# Minibinder design against an archaeal nucleotidyltransferase domain-containing protein

The binder covers a surface of aromatic and aliphatic side chains, bordered by charged residues, on an archaeal nucleotidyltransferase domain-containing protein. All structures here are modeled, and every effect on binding is a prediction rather than a measurement.

Target sequence: MSEKIKEVILDTARKYNVEVEKIILFGSRAKGDHKKGSDWDIMVVTKNEIRNEDEDKFWMEIDKKLVELGIIPELIVVPKEIFEKHKRPAYVFYYAEKEGTVLYQD

Starting binder, 85 residues: MRERLRRKAEESVELVREMRDDPAAYDRFDEAVEEVFEEVGEDPDDPLVKVLFYARADVLRRPSAAELDRIAERLERKLRRVLRR

At the start, binder helix 3 lays F53, Y54, R56, A57 and L60 across target F26, I76 and the stretch from A90 to Y95. Binder K50 and R61 form salt bridges with target D41 and E55, respectively. Each step changes binder positions in the best design so far and is judged against that design.

## Helix 3 and the surface around target Y91

Step 1 combines F to R at position 53, R to Q at position 56, E to D at position 67 and R to S at position 70, and is predicted to be severely damaging. No reliable complex emerges. Placing a charge against the target's aromatic rings may be costly, but no change is isolated.

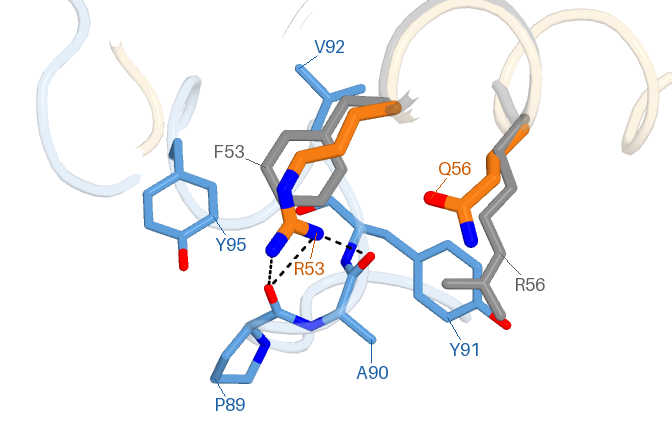
F to R at position 53 and R to Q at position 56 near target Y91 and Y95, with old side chains gray, new ones orange and target residues blue. The close-ups each come from a single predicted structure, whose polar contacts are dashed; a bond that most other predictions lack is treated as absent in the text.

Step 2, A to I at position 57, underperforms badly in silico. The alanine sits against target I76 and F93, whereas the isoleucine variant cannot be placed with confidence. There is probably too little room for a branched side chain.

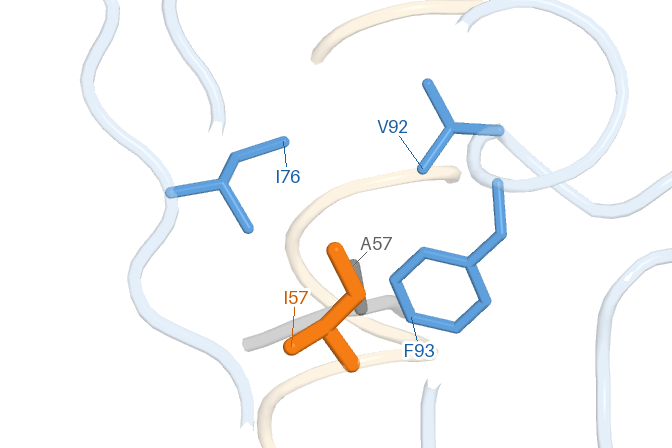
A to I at position 57, beside target I76, V92 and F93.

Step 3, R to Q at both positions 56 and 85, is predicted to be beneficial and is carried forward. Q56 still rests on target Y91 but lacks the arginine's hydrogen bonds, while binder D30 now hydrogen bonds to Y91. Position 85 has no lasting target contact, so the likelier cause is the shorter Q56 letting helix 2 approach.

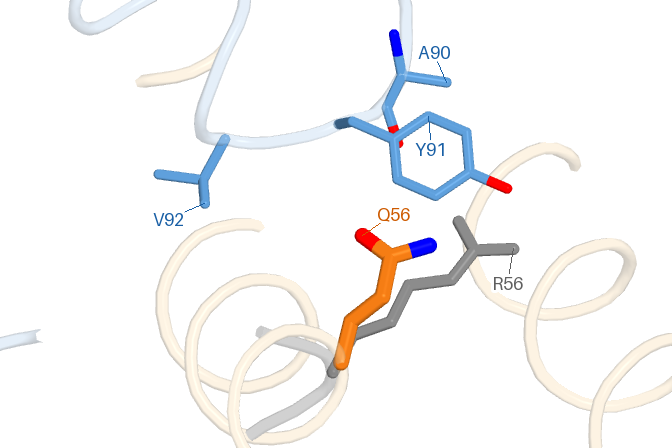
R to Q at position 56, beside target A90, Y91 and V92.

Step 4, F to L at position 53, is computed to be unfavorable. Leucine keeps target A90, Y91 and Y95 but misses V92, and binder D30 and E34 lose their packing on the target loop. In this design, the smaller side chain may seat helix 2 less well.

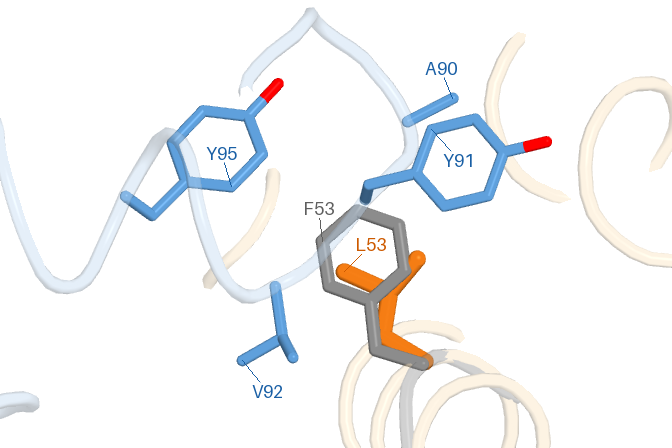
F to L at position 53, among target A90, Y91, V92 and Y95.

## The charged rim and the strand at target I76

Step 5 makes E to D at positions 34 and 67, P to S at position 44 and K to R at position 50, a set predicted to be strongly deleterious. The shorter D34 only grazes target A90, and D67 loses the hydrogen bond to target N52. S44 and R50 keep the old contacts, so lost reach is a plausible explanation.

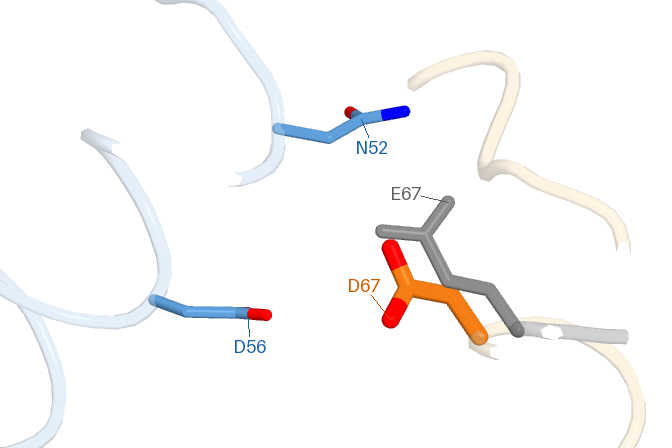
E to D at position 67, near target N52 and D56.

With K to E at position 50, A to G at position 57, R to Y at position 62 and P to E at position 63, step 6 underperforms in silico. The binder docks differently, without position 50's salt bridge to target D41 or position 57's packing. Charge repulsion and a helix loosened by glycine could both contribute.

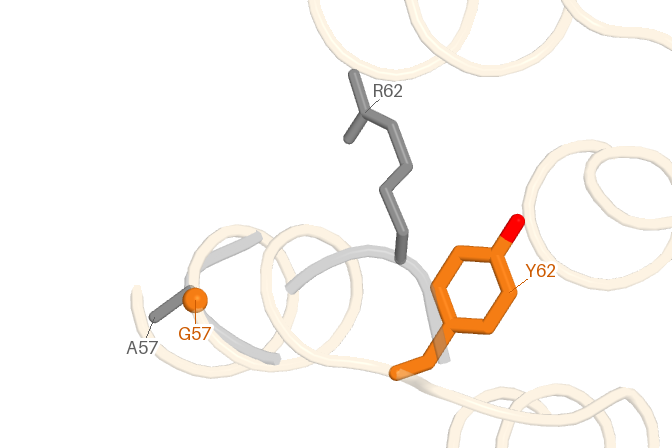
A to G at position 57 and R to Y at position 62, with the old binder overlaid on the new pose.

Step 7 brings F to M at position 37, P to W at position 44, A to W at position 57 and E to Q at position 67, and is computed to be highly unfavorable. The tryptophans touch more of the target, with W57 reaching V77 and V78. However, M37 hardly meets the target, Q67 leaves target N52, and binder D45 loses its salt bridge to target K31. The added bulk may disturb the surrounding fit.

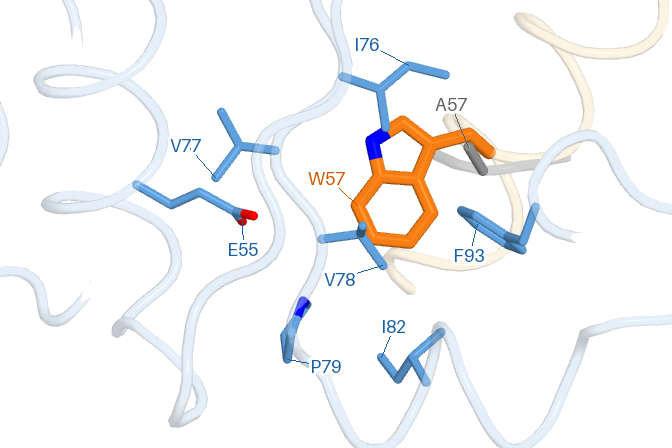
A to W at position 57, against target I76, V77, V78 and F93.

## Helix 2 and the loop at target A90

Step 8, Y to Q at position 26, is predicted to be neutral and is not kept. Neither side chain makes a persistent contact with the target.

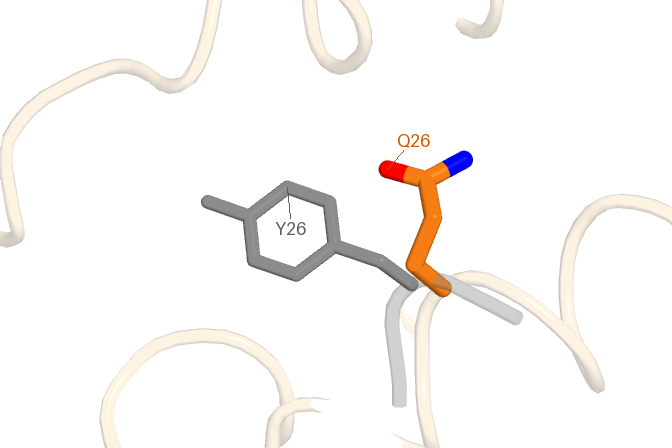
Y to Q at position 26, with no target residue close enough to draw.

Step 9 joins E to A at position 34, F to L at position 37, S to D at position 64 and A to P at position 65. It outperforms the best design so far in silico and replaces it. L37 still covers target A90 and Y95, and binder Q56 gains hydrogen bonds to the backbone of target A90 and V92. Smaller helix 2 side chains may let that loop settle closer, though the changes at the start of helix 4 could also matter.

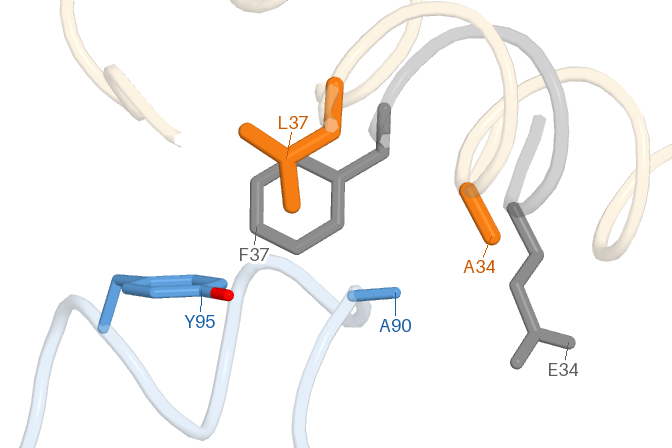
F to L at position 37 and E to A at position 34, near target A90 and Y95.

## The central face of helix 3

Step 10 makes F to L at position 53, Y to N at position 54, Q to W at position 56 and D to A at position 64, and is predicted to be very damaging. The binder's placement becomes uncertain. Y54 normally hydrogen bonds to target D41 and lies against E74 and I76, a span asparagine probably cannot cover. Tryptophan also removes the Q56 amide.

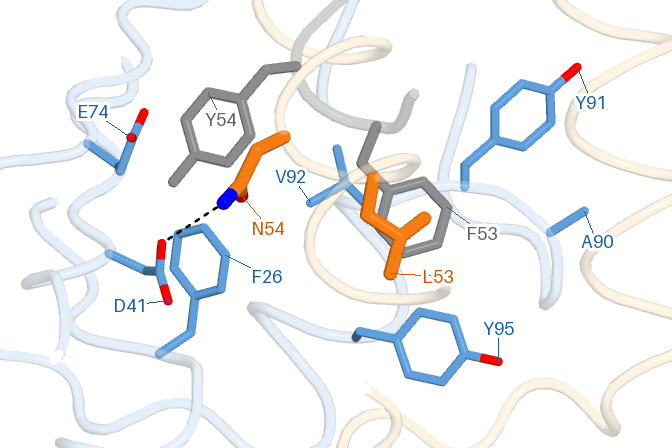
Y to N at position 54 and F to L at position 53, near target F26, D41, E74 and Y91.

Step 11, Q to F at position 56 with E to T at position 67, underperforms by a wide margin in silico. No dependable binding mode is found. Phenylalanine cannot reproduce glutamine's hydrogen bonds to the target backbone, and threonine may fall short of target N52.

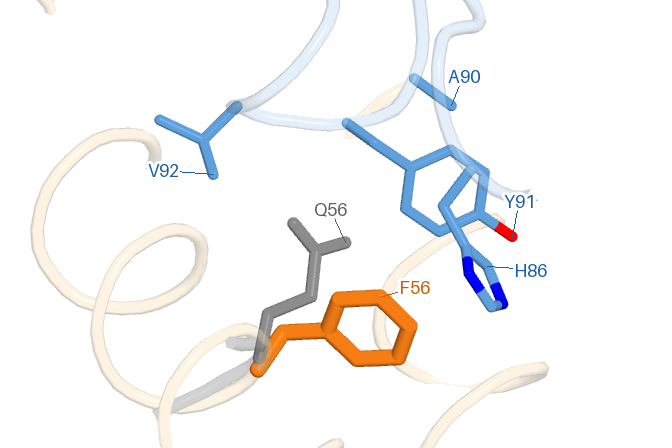
Q to F at position 56, beside target H86, A90, Y91 and V92.

Step 12 combines F to W at position 53, A to S at position 57, L to Y at position 60 and E to D at position 67, and is predicted to be deleterious. The binder shifts: W53 reaches target F26 but leaves A90 and Y91, and neither S57 nor Y60 holds target F93. The larger rings may push the helix out of place.

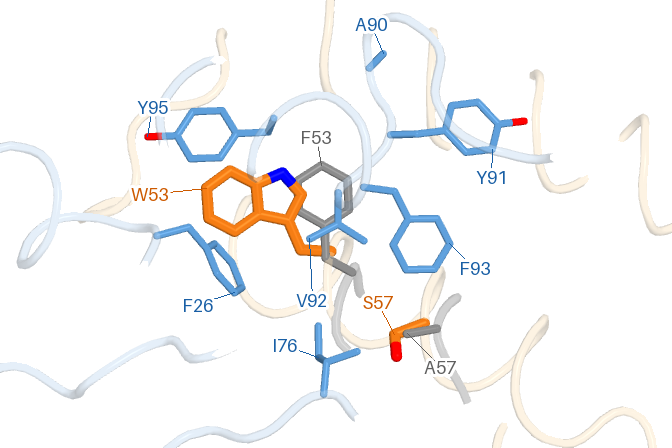
F to W at position 53 and A to S at position 57, near target F26, I76, F93 and Y95.

Step 13, V to I at position 33 with F to Y at position 53, is computed to be strongly unfavorable. Both position 53 and binder L37 lose their packing against target Y95. The additions are only a methyl and a hydroxyl, which suggests little spare room here.

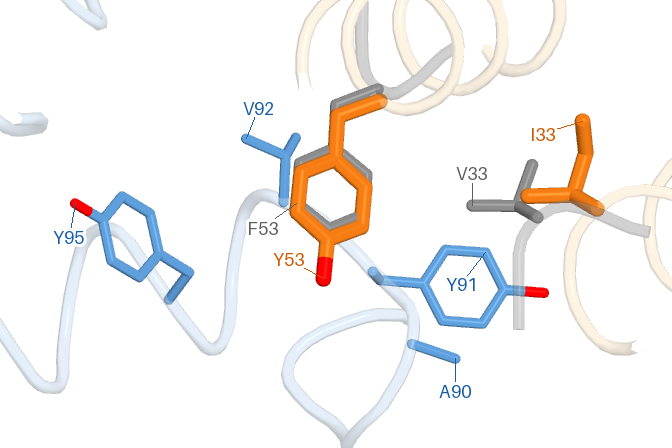
F to Y at position 53 and V to I at position 33, near target A90, Y91, V92 and Y95.

In step 14, A to L at position 34 with L to I at position 60 underperforms in silico. L34, like the alanine, only brushes target A90. I60 trades target Y91 for I82, so branching near the backbone may suit this site less well.

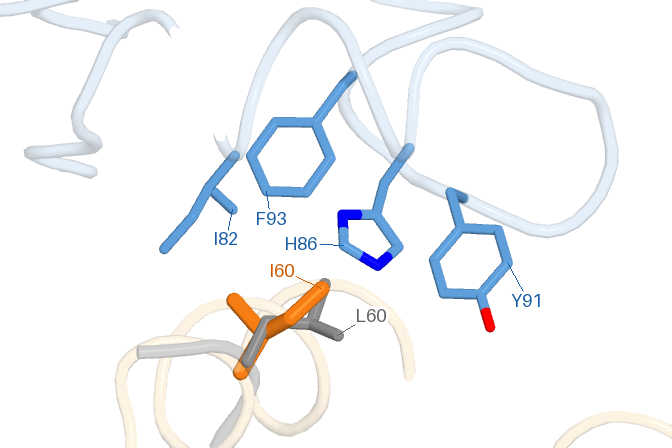
L to I at position 60, among target I82, H86, Y91 and F93.

## The contacts around target Y95 and E55

Step 15, P to A at position 44 with R to G at position 74, is predicted to be tolerated, with no real gain, and is not kept. Alanine meets target Y95 as proline does, and binder position 74 has no stable target contact either way.

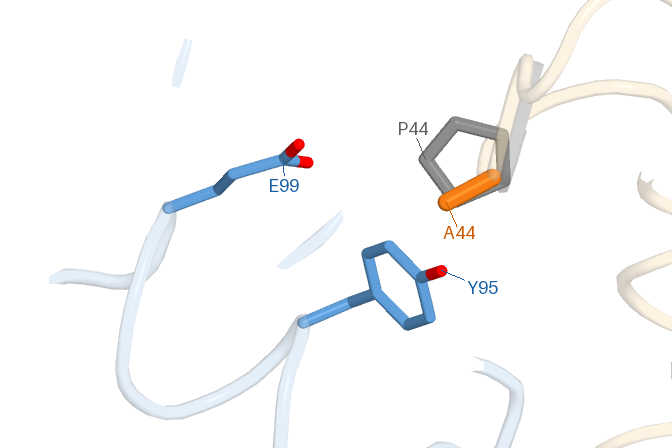
P to A at position 44, near target Y95 and E99.

Step 16, Y to V at position 26, is predicted to be highly deleterious. Neither residue engages the target, so direct contacts do not explain this. Elsewhere, binder L37 loses target Y95 and binder F53 loses target A90. Since glutamine is tolerated in step 8, valine's poor fit in helices may be altering helix 2.

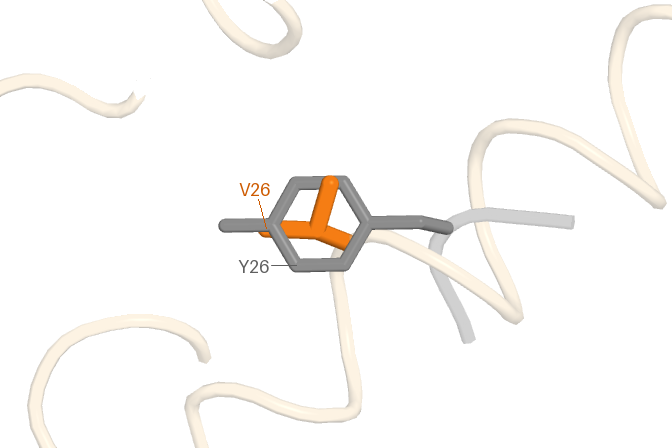
Y to V at position 26, with no target residue in view.

Step 17 pairs Q to K at position 56 with R to H at position 61 and underperforms sharply in silico. H61 hydrogen bonds to target E55 but gives up the salt bridge and the bond to the target V77 backbone. K56 loses the target V92 backbone, and binder D30 lets go of target Y91. Either change could be responsible.

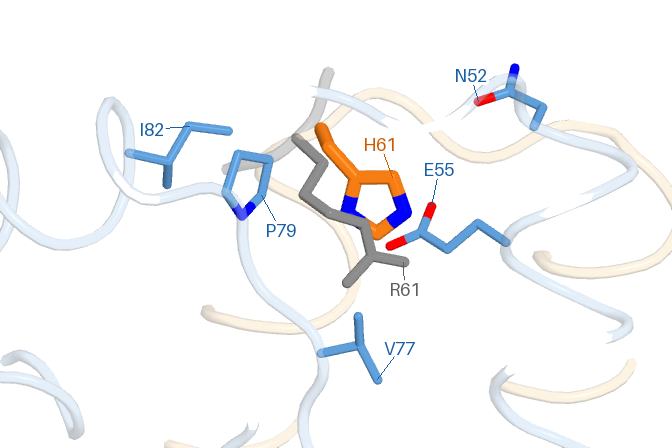
R to H at position 61, near target N52, E55, V77 and I82.

Step 18, F to L at position 53, is predicted to be advantageous and is kept. L53 touches only target Y91 and Y95, and some neighboring contacts lapse, but binder Y54 regains target F26, R61 meets target V78, and R62 hydrogen bonds to the target N52 backbone. The same change is unfavorable in step 4, so its effect appears to depend on the step 9 changes, perhaps through nearby L37.

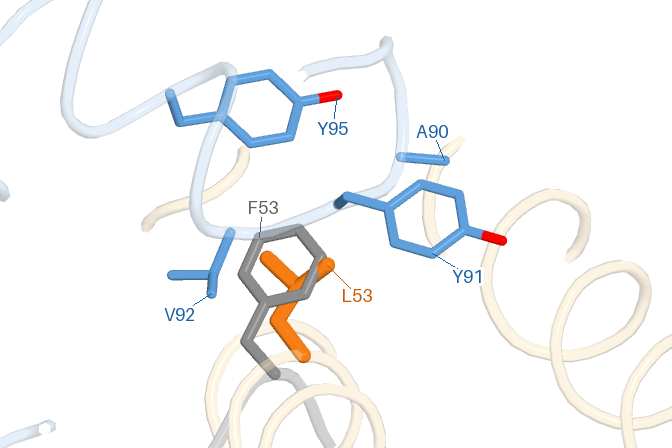
F to L at position 53, among target A90, Y91, V92 and Y95.

## The whole interface

The best design overall comes from step 18 and also carries the changes of steps 3 and 9. It far outperforms the starting binder in silico, and its interface is modeled with confidence.

Final binder: MRERLRRKAEESVELVREMRDDPAAYDRFDEAVAEVLEEVGEDPDDPLVKVLLYAQADVLRRPDPAELDRIAERLERKLRRVLRQ

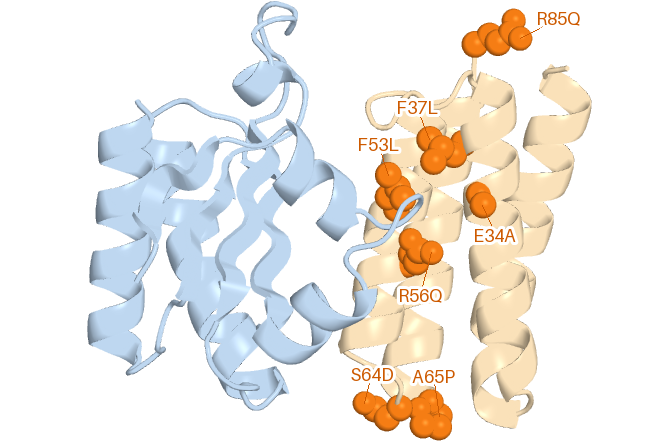
The final complex, with the target pale blue, the binder pale orange and side chains that differ from the start as orange spheres.

The predictions favor a helix 3 face with modest hydrophobic side chains: L53 on target Y91 and Y95, a small A57 on target F93, and L60 on target H86 and Y91. Binder L37 and P44 also cover target Y95. Leucine is preferred over phenylalanine at position 53 only alongside the step 9 changes.

Around this core, the models favor polar groups with enough reach. Binder K50 and Y54 engage target D41, Q56 bonds to the target A90 backbone, D30 to target Y91 and D45 to target K31, while R61 and R62 meet the acidic patch at target E55 and D56. Support for these comes from contacts and combined changes, so their individual weights are uncertain.

The predictions argue against bulk at position 57, aromatic rings at position 56 and valine at position 26. Designs with R, W or Y at position 53, an acid at position 50, or shorter side chains at positions 54 and 61 also underperform in silico, though always alongside other changes.